The target is the PLAT domain of mouse arachidonate 12-lipoxygenase, 12R-type.

Target sequence: ATYKVKVATGTDFFSGTLDSISLTIVGTQGESHKQRLNHFGRDFATGAVDDYTVQCQQDLGELIIIRLHKEPHSFLAKDPWYCNYVQICAPDCRVYHFPAYQWMDGYETLALREATGK

Starting nanobody, numbered sequentially along the chain: DVQLVESGGGLVQAGGSLRLSCAASGFTISNSRMYWGRQAPGKGREWVSGISGGYDDKAYASSVKGRFTISRDNAKNTLYLQMNNLKPEDTALYYCVKMRLGYDDDSGRYEPIYYWGQGTQVTVSS

Modelled complex:
């Protein structure tokens, strides 16, 4: 099953990160493997809206929670990241919204609840 | 403890230049994420420029890029904003700002904490 993931980074100065960001998707029917979000070019630049494709072995059903995993990229110091939101388009074309609007300072996992239907 | 004192503002003709200074005390400027902000009459505050802590990565608002330069002198613990080719729309109260992230127990997340100076007035006449 193919999930299309959109990650929006904050627009204020220095909102982006050089650290690695990985994603876990949790649905009513299962949970994805932890997958690094990486595409050609710069990931998570200040003001960027990045698109990713995430492959899962099975359909996850209705999406409930995602986890964002921030991890070291290099020997450099931690690089704080301001995430606005994550949007996921499921194989059935249903779109799920995961607002964040917060900083990830160190190497941590942030769980975000689905907020579609407002 | 944290104090930020701006100076160097004044009245200048369009096309002219000014250099703003911000004397910092109570912390080490080289380790801090620092900004210049401004507030024009009747408008909200906006970010003008920033410089990262530990690195000299610099950021500028599109309206000032190529005209303004942020810098710091670590020995004097002082932040600067060199403003060239000034325009009437640059007229504002300019603030020196320190930012850090602090963990907020109530929200359960890291929040920015801003320390603002009193500001220095820049007025650009036509």
């Amino acid at each position: 099953a193919t999930y299309k993931v959109k990650v929006a980074t904050g627009t204020d100065f220095f909102s982006g990160t050089l650290d690695s960001i990985s994603l876990t998707i949790v649905g009513t029917q299962g949970e994805s493997h932890k997958q690094r979000l990486n595409h050609f070019g710069r990931d998570f630049a200040t003001g960027a809206v990045d698109d990713y494709t995430v492959q899962c072995q099975q359909d996850l059903g209705e999406l409930i929670i995602i986890r964002l995993h921030k991890e070291p990229h290099s020997f450099l110091a931690k690089d704080p990241w301001y995430c606005n939101y994550v949007q996921i388009c499921a194989p059935d074309c249903r779109v799920y919204h995961f607002p964040a609007y917060q900083w990830m300072d160190g190497y941590e996992t942030l769980a975000l609840r689905e907020a579609t239907g407002k | 403890d944290v104090q930020l004192v701006e100076s160097g503002g004044g009245l200048v003709q369009a096309g002219g230049s000014l250099r703003l200074s911000c004397a910092a005390s109570g912390f080490t400027i080289s380790n801090s994420r620092m900004y210049w902000g401004r507030q024009a009459p009747g408008k909200g505050r906006e970010w003008v420029s920033g410089i990262s802590g530990g690195y000299d990565d610099k950021a500028y608002a599109s309206s000032v890029k190529g005209r303004f330069t942020i810098s710091r002198d670590n020995a004097k613990n002082t932040l600067y904003l060199q403003m060239n080719n000034l325009k009437p729309e640059d007229t504002a109260l300019y603030y020196c700002v320190k930012m850090r992230l602090g963990y907020d127990d109530d929200s359960g997340r890291y929040e920015p904490i801003y320390y603002w100076g009193q500001g220095t007035q820049v007025t650009v006449s036509s």

All structures and changes in binding described here are computed predictions, and none has been confirmed by measurement.

What happens with tyrosine in place of Arg109, in the binder's CDR3? The mutant is predicted to bind worse. In the parent, here the starting design, the arginine hydrogen-bonds to the backbone of the target's Tyr101 and lies against Gln102. A rigid aromatic side chain may be unable to reproduce that arrangement, though the mutant cannot be placed reliably enough to tell.

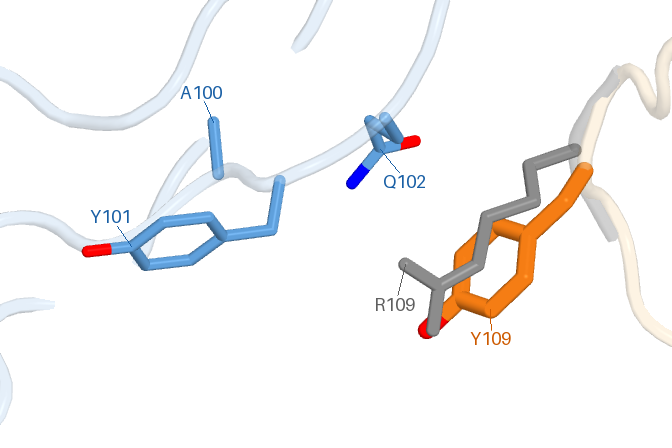
Tyrosine in place of Arg109 near the target's Ala100, Tyr101 and Gln102, with the old side chain gray, the new one orange and target residues blue. These views use one predicted model apiece and draw its polar contacts as dashes; the text follows the consensus of the predictions, so the two can differ.

How does the binder fare with lysine in place of Gly50 and tyrosine in place of Asp57, both in CDR2? It ranks far lower. In the parent, Gly50 grazes the target's Phe13 and Phe14, and Asp57 grazes Phe14. Glycine has no side chain, so lysine could crowd those rings, but the mutant's position is uncertain and either mutation could be responsible.

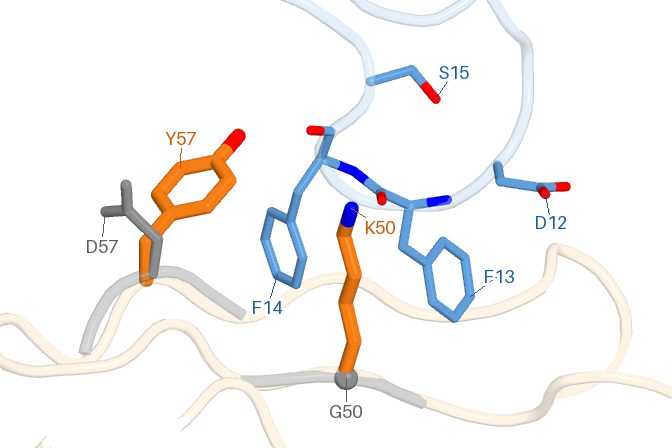
Lysine in place of Gly50 and tyrosine in place of Asp57, laid onto the parent's pose beside the target's Asp12, Phe13, Phe14 and Ser15.

What about serine in place of Gly50, together with lysine in place of Arg109? This is a much poorer predicted binder, with no dependable placement on the target. Both mutations look mild, yet serine adds a polar group beside the target's phenylalanines, and lysine keeps arginine's charge without its flat, hydrogen-bonding guanidinium group. Either difference might matter.

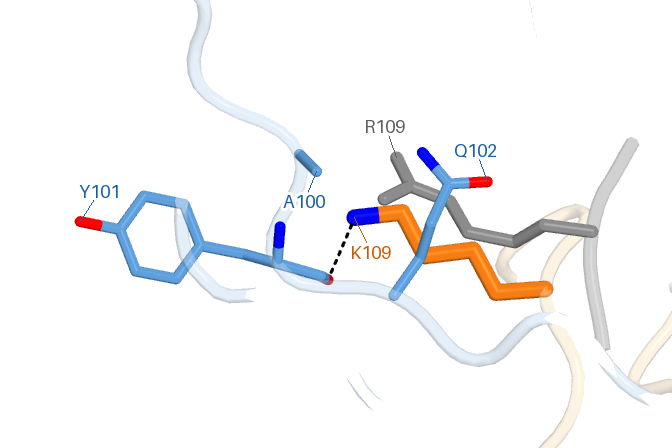
Lysine in place of Arg109, with the target's Ala100, Tyr101 and Gln102.

Suppose the binder has valine in place of Ala59 in CDR2 and isoleucine in place of Leu101 in CDR3: what then? It is expected to be a far weaker binder. The parent's Ala59 rests on the target's Phe13 and Phe14, while Leu101 fits against Pro80, Trp103 and Asp105. Both replacements are hydrophobic but branch close to the backbone, so shape may be the difficulty. The model offers no trustworthy pose in which to check this.

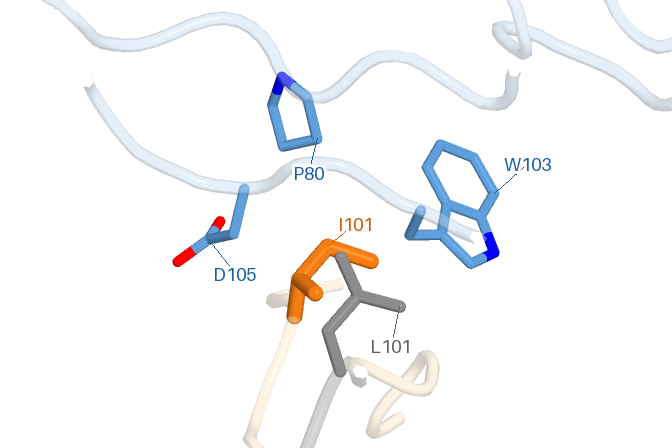
Isoleucine in place of Leu101, with the target's Pro80, Trp103 and Asp105.

What follows from aspartate in place of Asn31 in CDR1, paired with leucine in place of Arg109? The mutant ranks lower. Asn31 has no lasting contact with the target, whereas leucine cannot donate the side-chain hydrogen bond that arginine offers the backbone of the target's Tyr101. That makes position 109 the likelier cause, although the two mutations are not separated and the new pose is unresolved.

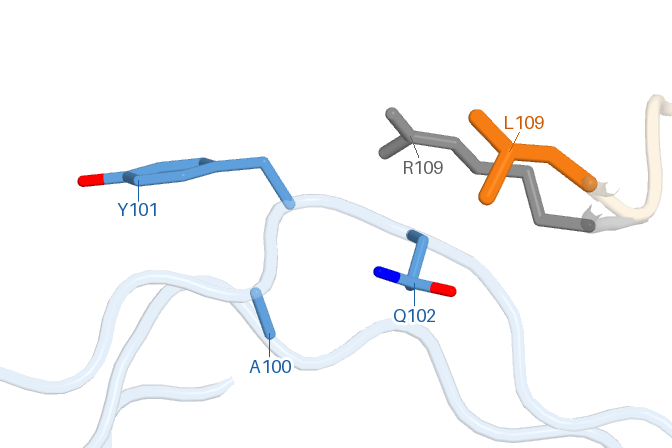
Leucine in place of Arg109, with the target's Ala100, Tyr101 and Gln102.

How does asparagine in place of Arg109 do on its own? It is predicted to bind worse, again without a settled pose. Asparagine can donate hydrogen bonds, but it is short and uncharged. Polarity alone apparently does not replace arginine beside the target's Tyr101 and Gln102.

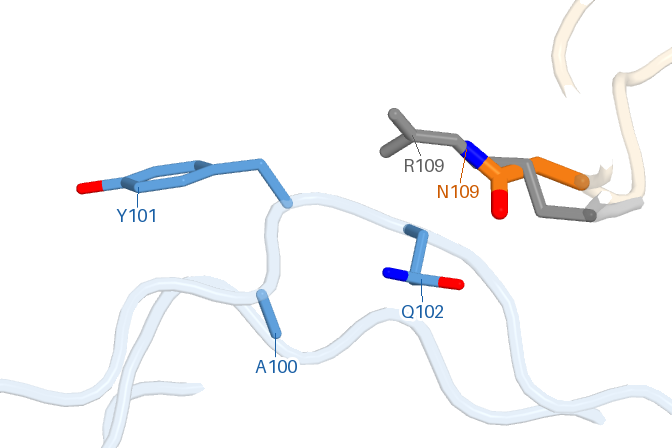
Asparagine in place of Arg109, with the target's Ala100, Tyr101 and Gln102.

What is the effect of leucine in place of Tyr55 in CDR2 and alanine in place of Pro112 in CDR3? This mutant ranks higher and becomes the parent. Tyr55 brushed the target's Leu76 and Ala77, and leucine brushes only Leu76. Alanine, like the proline before it, just reaches the target's Trp103. These marginal contacts do not explain the gain, and neither mutation can be credited alone.

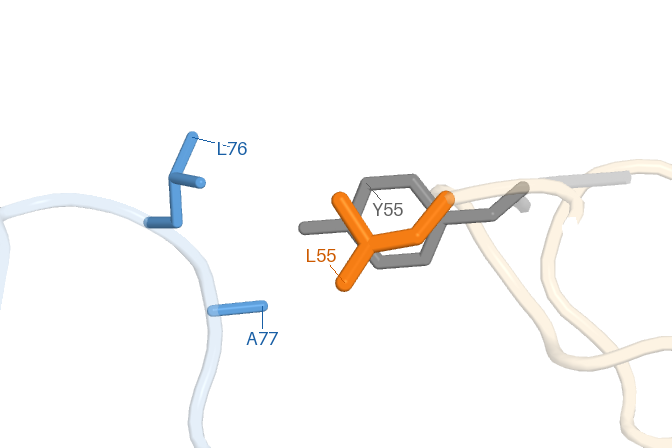
Leucine in place of Tyr55, with the target's Leu76 and Ala77.

How does this parent respond to arginine in place of Gly50 and phenylalanine in place of Tyr110 in CDR3? The mutant is far inferior by the score and cannot be positioned with confidence. Phenylalanine removes the hydroxyl from a residue that lay against the target's Asp105, while arginine puts bulk and charge beside Phe13 and Phe14. Three different replacements of Gly50 have now accompanied large predicted losses. That suggests little room there, though each came with a second mutation.

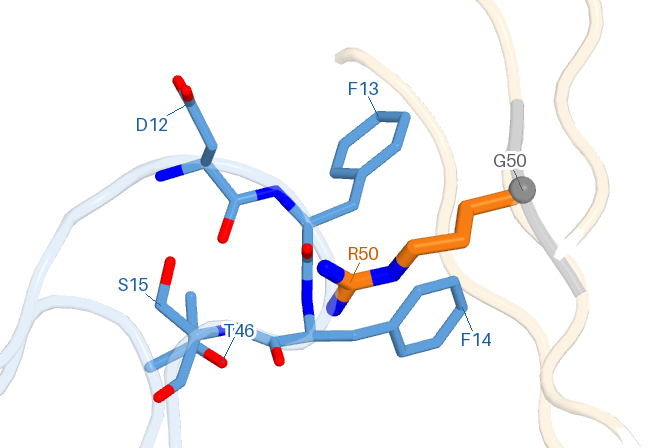
Arginine in place of Gly50, laid onto the parent's pose beside the target's Asp12, Phe13, Phe14, Ser15 and Thr46.

And with tryptophan in place of Ala59, plus histidine in place of Met99 in CDR3? A much weaker binder is expected, and its pose is uncertain. Tryptophan may be too large for the spot where alanine meets the target's Phe13 and Phe14. Histidine, meanwhile, substitutes a polar ring for the flexible, nonpolar chain lying on the target's Trp103. One or both contacts could suffer.

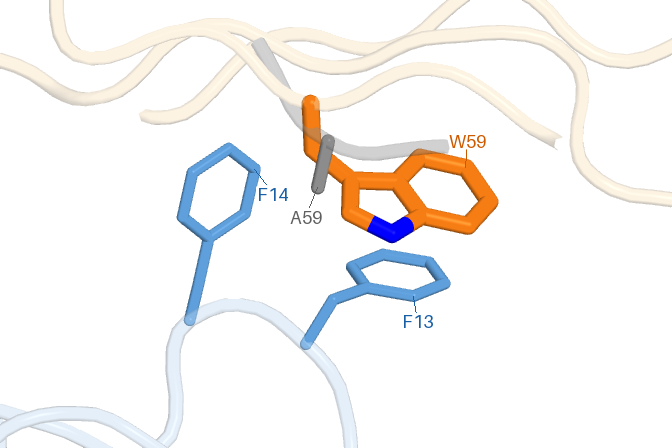
Tryptophan in place of Ala59, with the target's Phe13 and Phe14.

What does valine in place of Ser52, in CDR2, do by itself? It gives a better predicted binder, which takes over as the parent. Both residues contact the target's Phe14, but valine presents more hydrocarbon surface, which plausibly suits the aromatic ring. The gain comes even though the binder's Arg33, in CDR1, loses its own packing against Phe14.

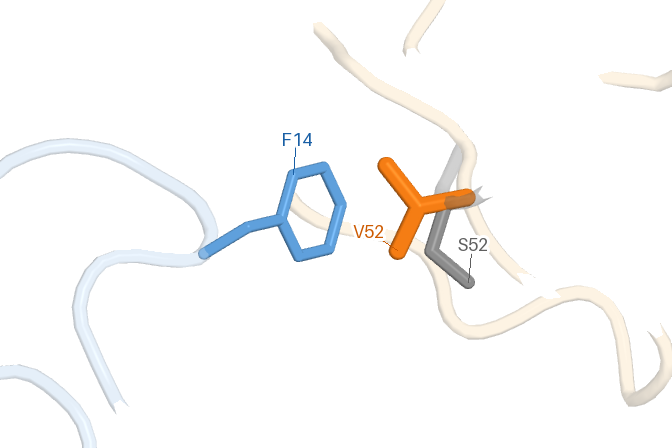
Valine in place of Ser52, with the target's Phe14.

In this background, how does leucine in place of Arg109 fare alone? It is predicted to bind far worse. Leucine still lies against the target's Gln102, as arginine does, but elsewhere the binder's Arg33 loses contact with Pro80. The hydrogen bond to the target's Tyr101 is already absent from this parent, so it cannot be arginine's whole value. Length or positive charge may help seat the binder.

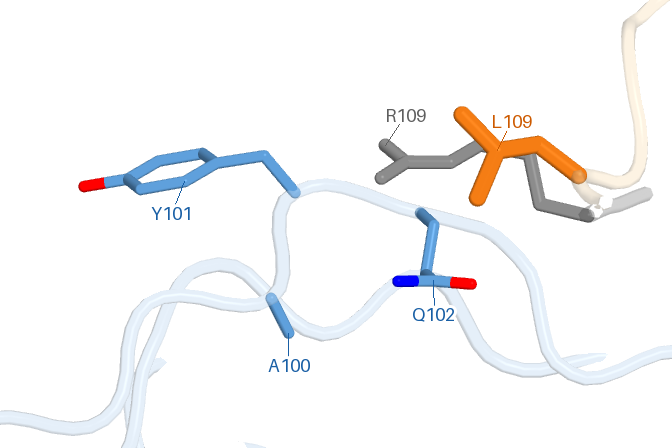
Leucine in place of Arg109 in the Val52 parent, with the target's Ala100, Tyr101 and Gln102.

What comes of lysine in place of Val52 and tryptophan in place of Tyr110? The mutant is expected to be a stronger binder, and both mutations are carried forward. Lysine keeps the contact with the target's Phe14 and adds a salt bridge to Asp79, which the binder's Arg33 now also pairs with. Like valine, lysine offers hydrocarbon to the ring, but it ends in a positive charge. Tryptophan stays against the target's Asp105 while giving up tyrosine's contact with Glu108. The salt bridges are an appealing explanation, though neither mutation is tested alone.

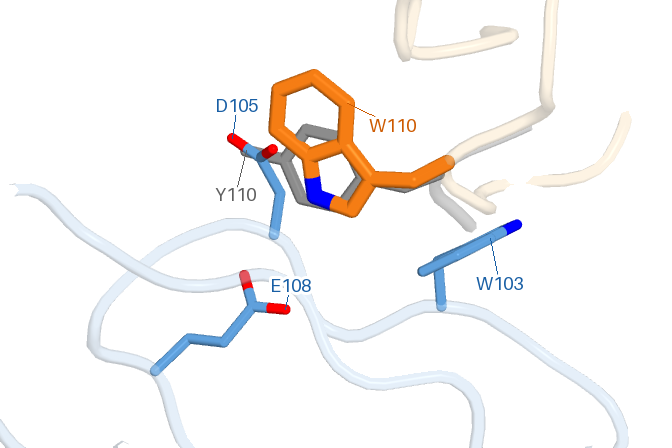
Tryptophan in place of Tyr110, with the target's Trp103, Asp105 and Glu108.

Where do serine in place of Asp57 and alanine in place of Leu101 leave the design? It ranks far below the parent. Serine skims the target's Phe14 just as aspartate did, while alanine keeps Trp103 and Asp105 but no longer reaches Pro80. New contacts do appear: the binder's Arg33 hydrogen-bonds to the backbone of Pro80, and its Trp110 packs against the target's Trp103 and forms a backbone hydrogen bond with it. These may not make up for leucine's lost bulk, though serine could also contribute.

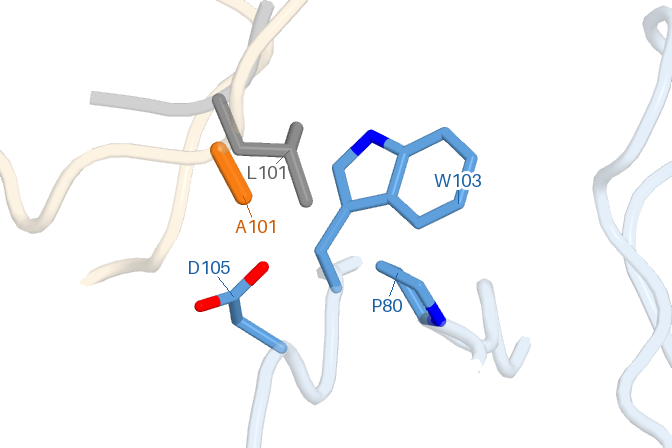
Alanine in place of Leu101, with the target's Pro80, Trp103 and Asp105.

What about methionine in place of Leu101 alongside tryptophan in place of Arg109? The result is a far poorer predicted binder. Methionine meets the same target residues as leucine, Pro80, Trp103 and Asp105, and tryptophan still lies on Gln102, so the contacts leave the drop unexplained. It does fit the pattern that every mutant altering either position ranks lower.

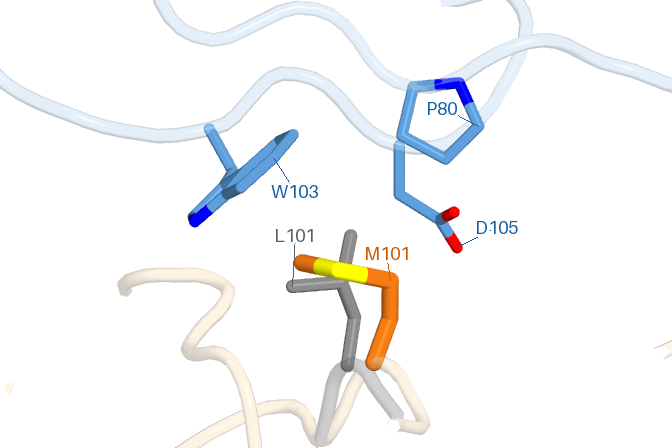
Methionine in place of Leu101, with the target's Pro80, Trp103 and Asp105.

How does the binder do with leucine in place of Tyr35 in CDR1 and leucine in place of Ala112? It is predicted to bind worse, so the parent stands. Tyr35 spans the target's Phe13 and Phe14, whereas leucine reaches only Phe14. Leu112 presses more fully on the target's Trp103 than alanine did, but the binder's Met99 loses its contact there. The new packing may simply displace the old, and the cost cannot be assigned to one mutation.

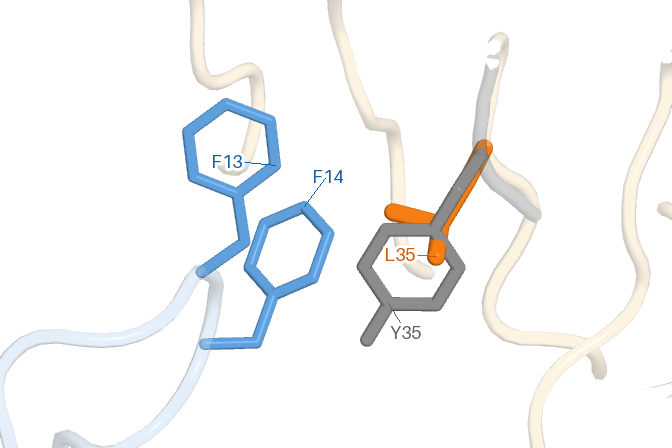
Leucine in place of Tyr35, with the target's Phe13 and Phe14.

The best design overall has lysine in place of Ser52, leucine in place of Tyr55, tryptophan in place of Tyr110 and alanine in place of Pro112. It ranks far higher than the starting nanobody, and its modelled interface is moderately confident.

Final sequence: DVQLVESGGGLVQAGGSLRLSCAASGFTISNSRMYWGRQAPGKGREWVSGIKGGLDDKAYASSVKGRFTISRDNAKNTLYLQMNNLKPEDTALYYCVKMRLGYDDDSGRWEAIYYWGQGTQVTVSS

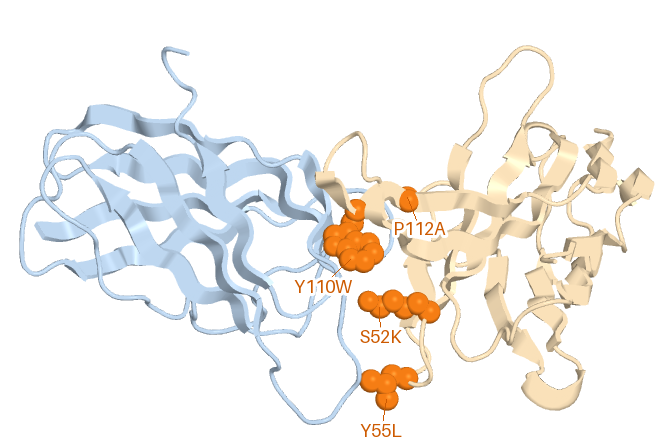
The final complex, with the target pale blue, the binder pale orange and the side chains that differ from the start shown as orange spheres.

For this target, the predictions favor a close fit around two aromatic patches, with positive charge nearby. The target's Phe13 and Phe14 are covered by the binder's aromatic Tyr35, framework Trp47 and small Ala59, with Gly50 best left without a side chain. Position 52 suits a side chain that offers hydrocarbon to Phe14, and lysine there also joins Arg33 in pairing with the target's Asp79. At the second patch, the target's Trp103 takes the binder's nonpolar Met99 and Leu101, with Leu101 and Arg33 also contacting Pro80. Arg109 lies against the target's Gln102, and an aromatic residue at 110 against Asp105.

The clearest thing to avoid is replacing Arg109. On the less direct evidence of paired mutations, the predictions also disfavor enlarging Gly50 or Ala59, reshaping Leu101, and giving up Tyr35 or Met99.